Client: The target is a DUF7684 domain-containing protein from Acinetobacter: MDRSKQIKISHYDLLANQAIHLELPQEPYIVVLAIHNNNVTNDWRNQCTDWIVKSEQCYWALAWGHECSIWDDALDYSYLEFCNYGLPEDDDYNFMTTWHEIQTLEDVIEFAESIPVDTLPQQTLYEIVVLNIY

The starting design is a 69-residue minibinder: QLNFPFLSPESRAVLEQLAEKFAGDGELSELVARIGERPSFDSQAAKIAELSDEQLIRVIRILGKRKRV

How does it sit?

Consultant: All the structures, gains, losses and neutral effects here are computed, not measured. The binder's third and fourth helices lie against a target helix bearing acidic D72, D73 and D76 alongside Y77 and L80, and cover the target's loop at Y85. Binder R38 and K67 form salt bridges with those acids, and the binder's tail pairs its backbone with target W99.

Client: The first step changes binder F to A at position 41, R to W at position 58 and L to P at position 63. What happens?

Consultant: Predicted binding is far weaker, with no reliable placement of the binder. R58 had hydrogen-bonded to target Y79, L63 had rested on target Y77 and L80, and F41 had only grazed Y77. Proline may disrupt the fourth helix, but the three effects cannot be separated.

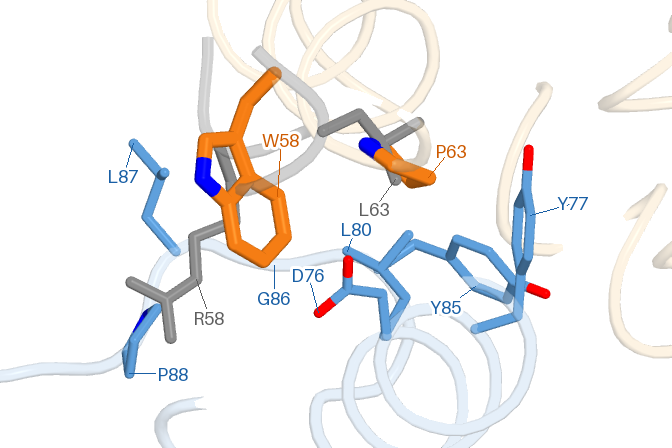
R to W at position 58 and L to P at position 63 near target Y77, L80 and L87, with old side chains gray, new ones orange and target residues blue. Dashes in these pictures mark polar contacts in a single prediction; only those that persist from model to model count as bonds in the text.

Client: What about S to L at position 40?

Consultant: The modelled interface improves, and this becomes the parent sequence. Serine, early in the third helix, hydrogen-bonded to target D73. Leucine keeps only the backbone bond but nestles against target I70, D73, A74 and Y77. Covering that largely nonpolar patch probably outweighs the lost bond.

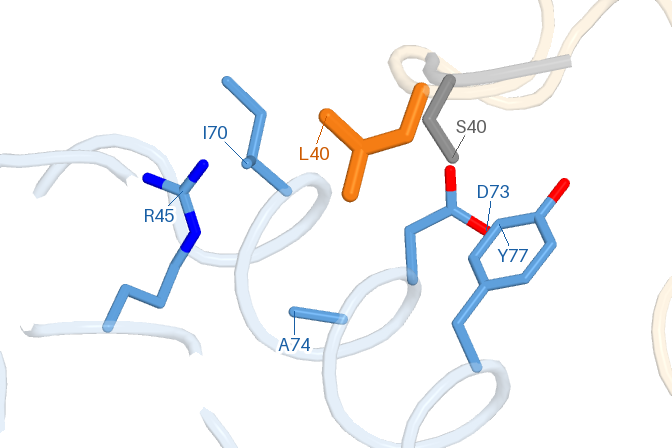
S to L at position 40, with target I70, D73, A74 and Y77.

Client: And Q to N at position 44?

Consultant: Computed binding goes up, so N44 joins L40 in the parent sequence. Both amides lie against target Y77, while binder Q55 gains a hydrogen bond to the backbone of target N84. The shorter side chain may let the helices settle differently.

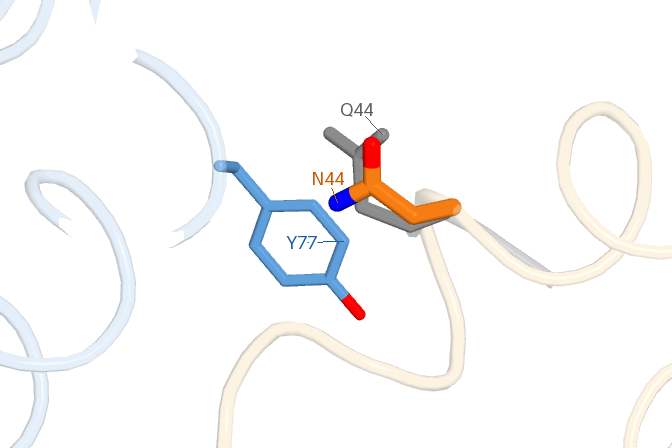
Q to N at position 44, beside target Y77.

Client: Next come P to Y at position 39 and L to K at position 63.

Consultant: The modelled interface deteriorates sharply. K63 forms salt bridges with target D73 and D76 but leaves L80. Y39 lacks proline's contact with target I70, binder L40 loses I70 too, and binder R38 loses its bridge to D73. The new charge pairs apparently cannot offset this disturbance.

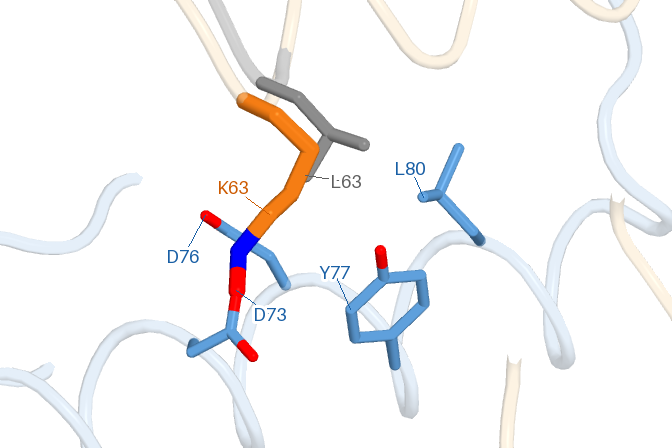
L to K at position 63, with target D73, D76, Y77 and L80.

Client: How about L to Y at position 40, R to I at position 68 and V to Y at position 69?

Consultant: This design is much less likely to bind, by the model. Y40 adds a hydrogen bond to target R45, and Y69 adds backbone bonds to target E101 and I102, but I68 gives up the salt bridge to E101. That loss or the tyrosines' bulk could be responsible.

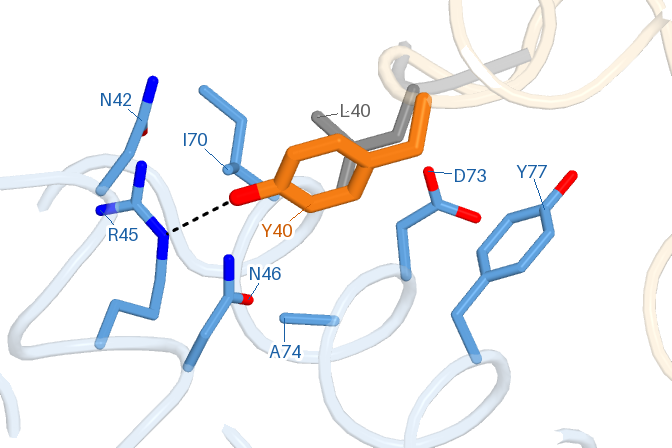
L to Y at position 40, with target R45, I70, D73 and Y77.

Client: And L to K at position 40 alone?

Consultant: Computed binding goes down steeply. Lysine hydrogen-bonds to target N46 but loses leucine's contact with target I70. Despite the acids nearby, this site seems to prefer a nonpolar side chain.

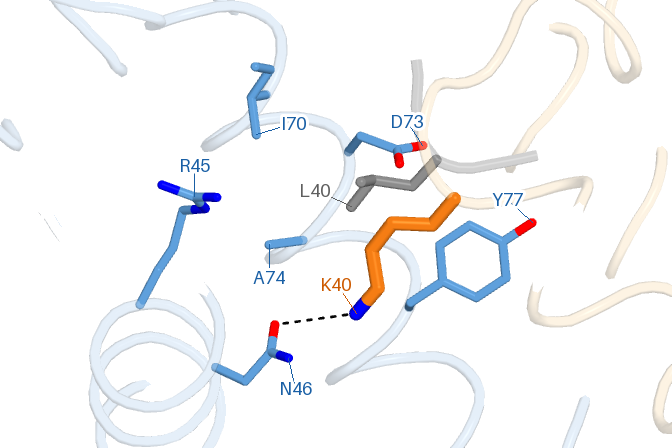
L to K at position 40, with target N46, I70, D73 and Y77.

Client: What follows from R to H at position 38 with Q to M at position 55?

Consultant: The pair is computed to be highly unfavorable, and no dependable bound arrangement emerges. Short, mostly neutral histidine is unlikely to replace arginine's bridges to target D72, D73 and D76, and methionine cannot donate glutamine's hydrogen bond to target N84. Either could matter.

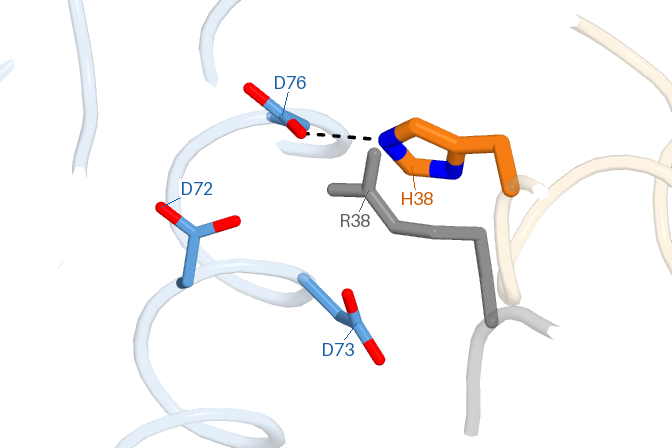
R to H at position 38, with target D72, D73 and D76.

Client: The next step has L to S at position 40 and Q to E at position 55.

Consultant: Predicted binding is much weaker. Serine regains its side-chain bond to target D73 but abandons I70 and A74. E55 still lies on target Y85, yet loses the bond to N84. Both mutations undo contacts that came with earlier gains.

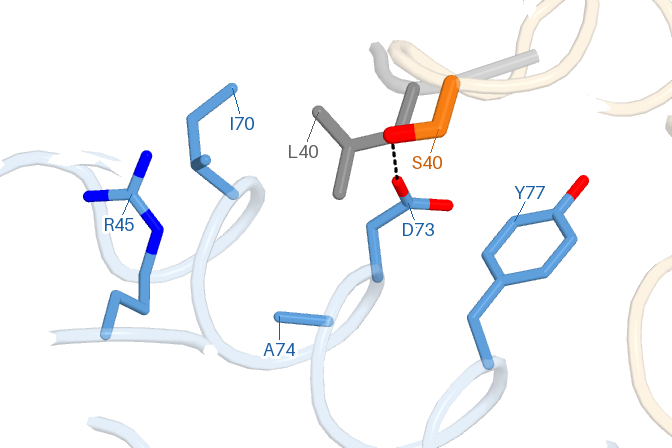
L to S at position 40, with target I70, D73, A74 and Y77.

Client: What of N to V at position 44, K to L at position 47 and L to M at position 51?

Consultant: The modelled interface deteriorates badly. V44 still meets target Y77 and M51 target Y85, but L47 trades a salt bridge with target E81 for contact with Y85. Binder R58 and V59 also lose contacts with that loop, so the new side chains may displace the fourth helix.

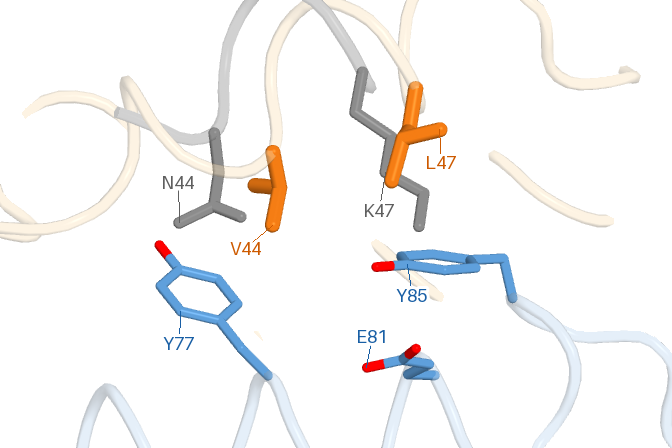
N to V at position 44 and K to L at position 47, with target Y77, E81 and Y85.

Client: And L to I at position 28 with R to D at position 66?

Consultant: Predicted binding is stronger, and both enter the parent sequence. Position 28 is in the second helix and 66 in the tail. Neither touches the target consistently, before or after, so contacts do not explain the gain.

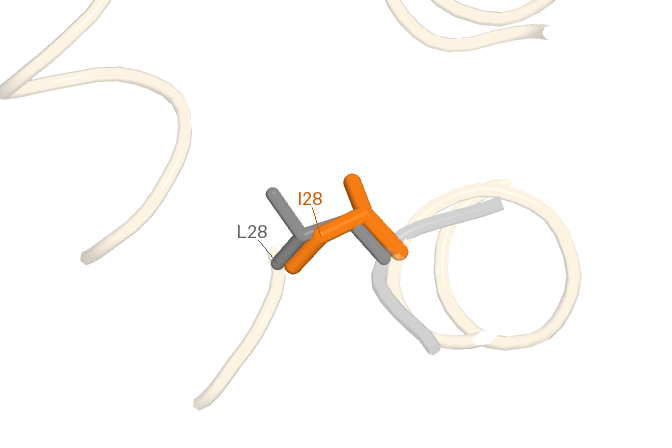
L to I at position 28, with no target residue near enough to draw.

Client: Then E to D at position 54, L to R at position 56 and K to E at position 65?

Consultant: The set is computed to be favorable and is carried forward. In the fourth helix, the shorter D54 now only brushes target L87, while positions 56 and 65 have no lasting target contact. Binder L63 shifts from target L80 toward D73, and binder R38 loses its bridge to target D72. None of this clearly accounts for the improvement.

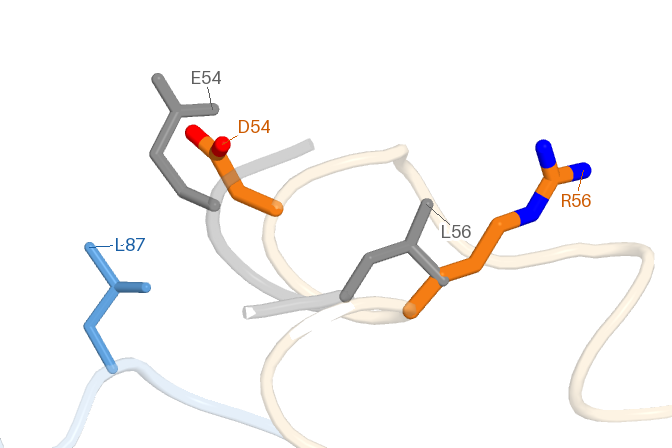
E to D at position 54 and L to R at position 56, with target L87.

Client: What about R to Y at position 38 and L to R at position 63?

Consultant: Computed binding is about the same, so the parent sequence stays. Y38 loses the bridge to target D73, while R63 bridges to target D72, D73 and D76 and still lies against Y77. One arginine may be substituting for the other.

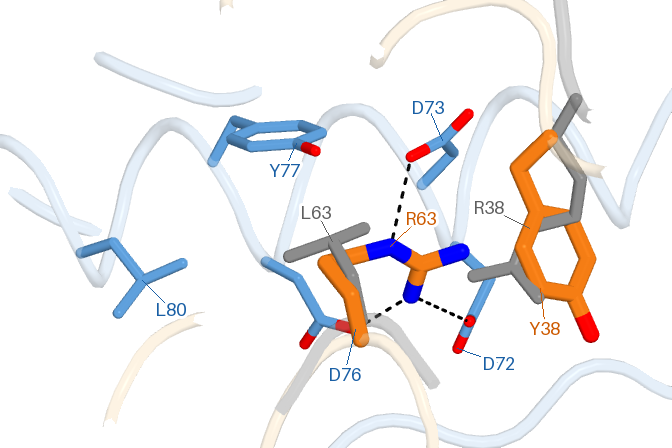
R to Y at position 38 and L to R at position 63, with target D72, D73, D76 and Y77.

Client: Next are P to Y at position 39, L to R at position 40 and L to H at position 51.

Consultant: By the model, binding is far less likely. R40 merely skims target Y77, and Y39 moves from target I70 to D73. H51 stays on target Y85, but binder Q55 loses both N84 and Y85. Vacating leucine's patch plausibly contributes, in line with the lysine result.

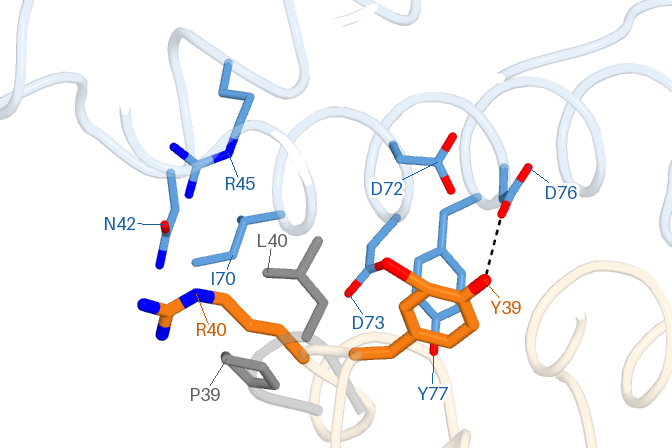
P to Y at position 39 and L to R at position 40, with target I70, D73 and Y77.

Client: And S to A at position 29 with E to R at position 30?

Consultant: Predicted binding is essentially unchanged, and neither is kept. Both sit in the second helix without persistent target contact, which may be why even a charge reversal is tolerated.

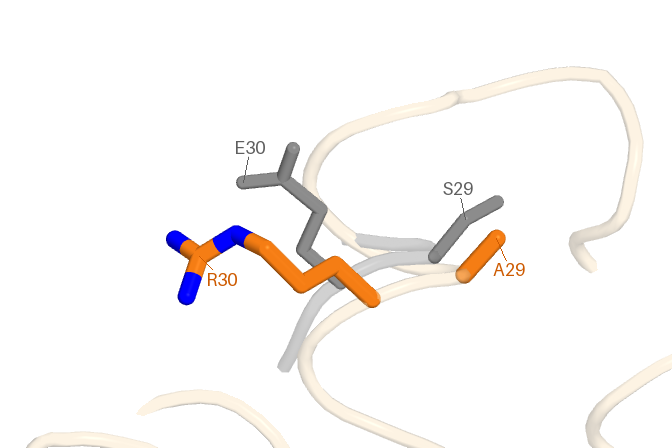
S to A at position 29 and E to R at position 30, with no target residue near enough to draw.

Client: How do L to Y at position 40 and R to Y at position 58 fare?

Consultant: Computed binding goes down markedly. Y40 keeps leucine's neighbors and hydrogen-bonds to target N46. Y58 keeps arginine's neighbors but loses its hydrogen bond to the backbone of target G86. Binder I62 loses target Y79, and binder L63 shifts from target D73 and D76 to L80, suggesting that the rings alter the fit.

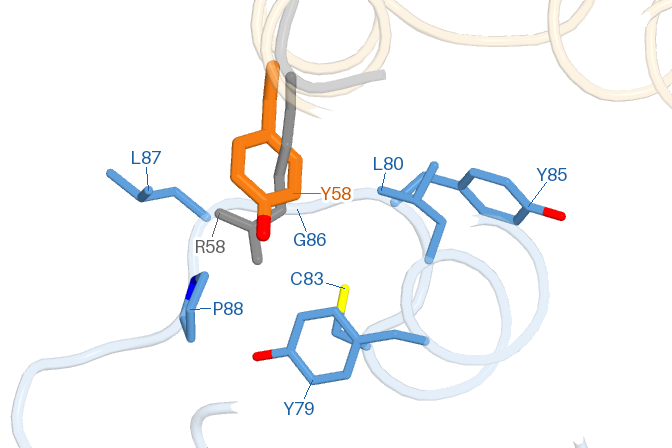
R to Y at position 58, with target L80, G86, L87 and P88.

Client: And N to S at position 44 with L to F at position 63?

Consultant: The modelled interface deteriorates greatly. S44 hardly reaches target Y77, and F63 exchanges target D73, D76 and Y77 for L80. Binder Q55 also switches its hydrogen bond from target N84 to Y85. Uncovering Y77 from both sides may be the cost.

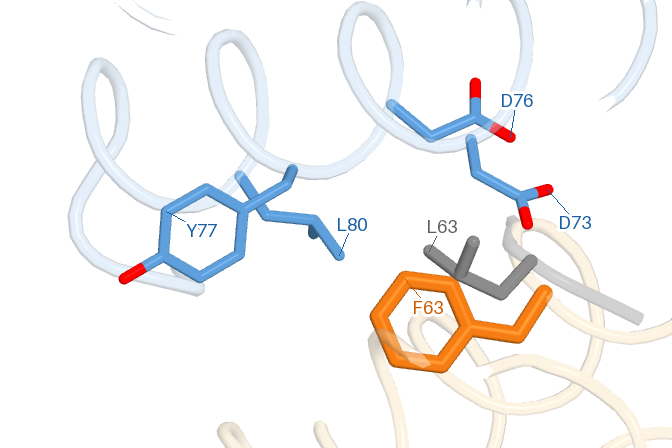
L to F at position 63, with target D73, D76, Y77 and L80.

Client: Which design is best overall?

Consultant: The one carrying I28, L40, N44, D54, R56, E65 and D66, with a confidently modelled interface and far stronger predicted binding than the start: QLNFPFLSPESRAVLEQLAEKFAGDGEISELVARIGERPLFDSNAAKIAELSDDQRIRVIRILGEDKRV

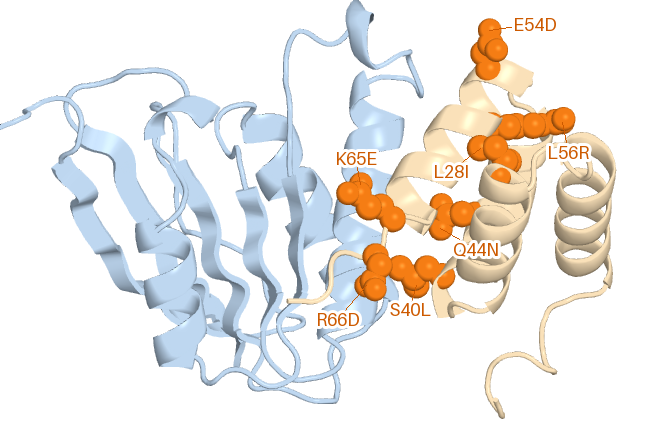
The final complex, with the target pale blue, the binder pale orange and side chains that differ from the start as orange spheres.

Client: So what does this target want from a binder?

Consultant: The predictions favor leucine at binder position 40, over target I70, A74 and Y77, and asparagine at 44 against Y77. Only these gains are isolated by single mutations.

Less directly, they favor keeping binder P39 on target I70, the hydrogen-bonding Q55 and R58 at the target's Y85 loop, and aliphatic side chains at binder 51, 59 and 62. The target's acidic patch appears to want positive partners: binder K67 and an arginine at 38, or perhaps at 63 in place of leucine. The binder's tail lies along target W99, with binder R68 reaching target E101.

They disfavor lysine at 40 and, within combined mutations, serine, arginine or tyrosine there, aromatics at 39 or 58, proline, lysine or phenylalanine at 63, and replacing Q55. In these models, extra polar contacts are no guarantee of a gain when the existing fit is disturbed.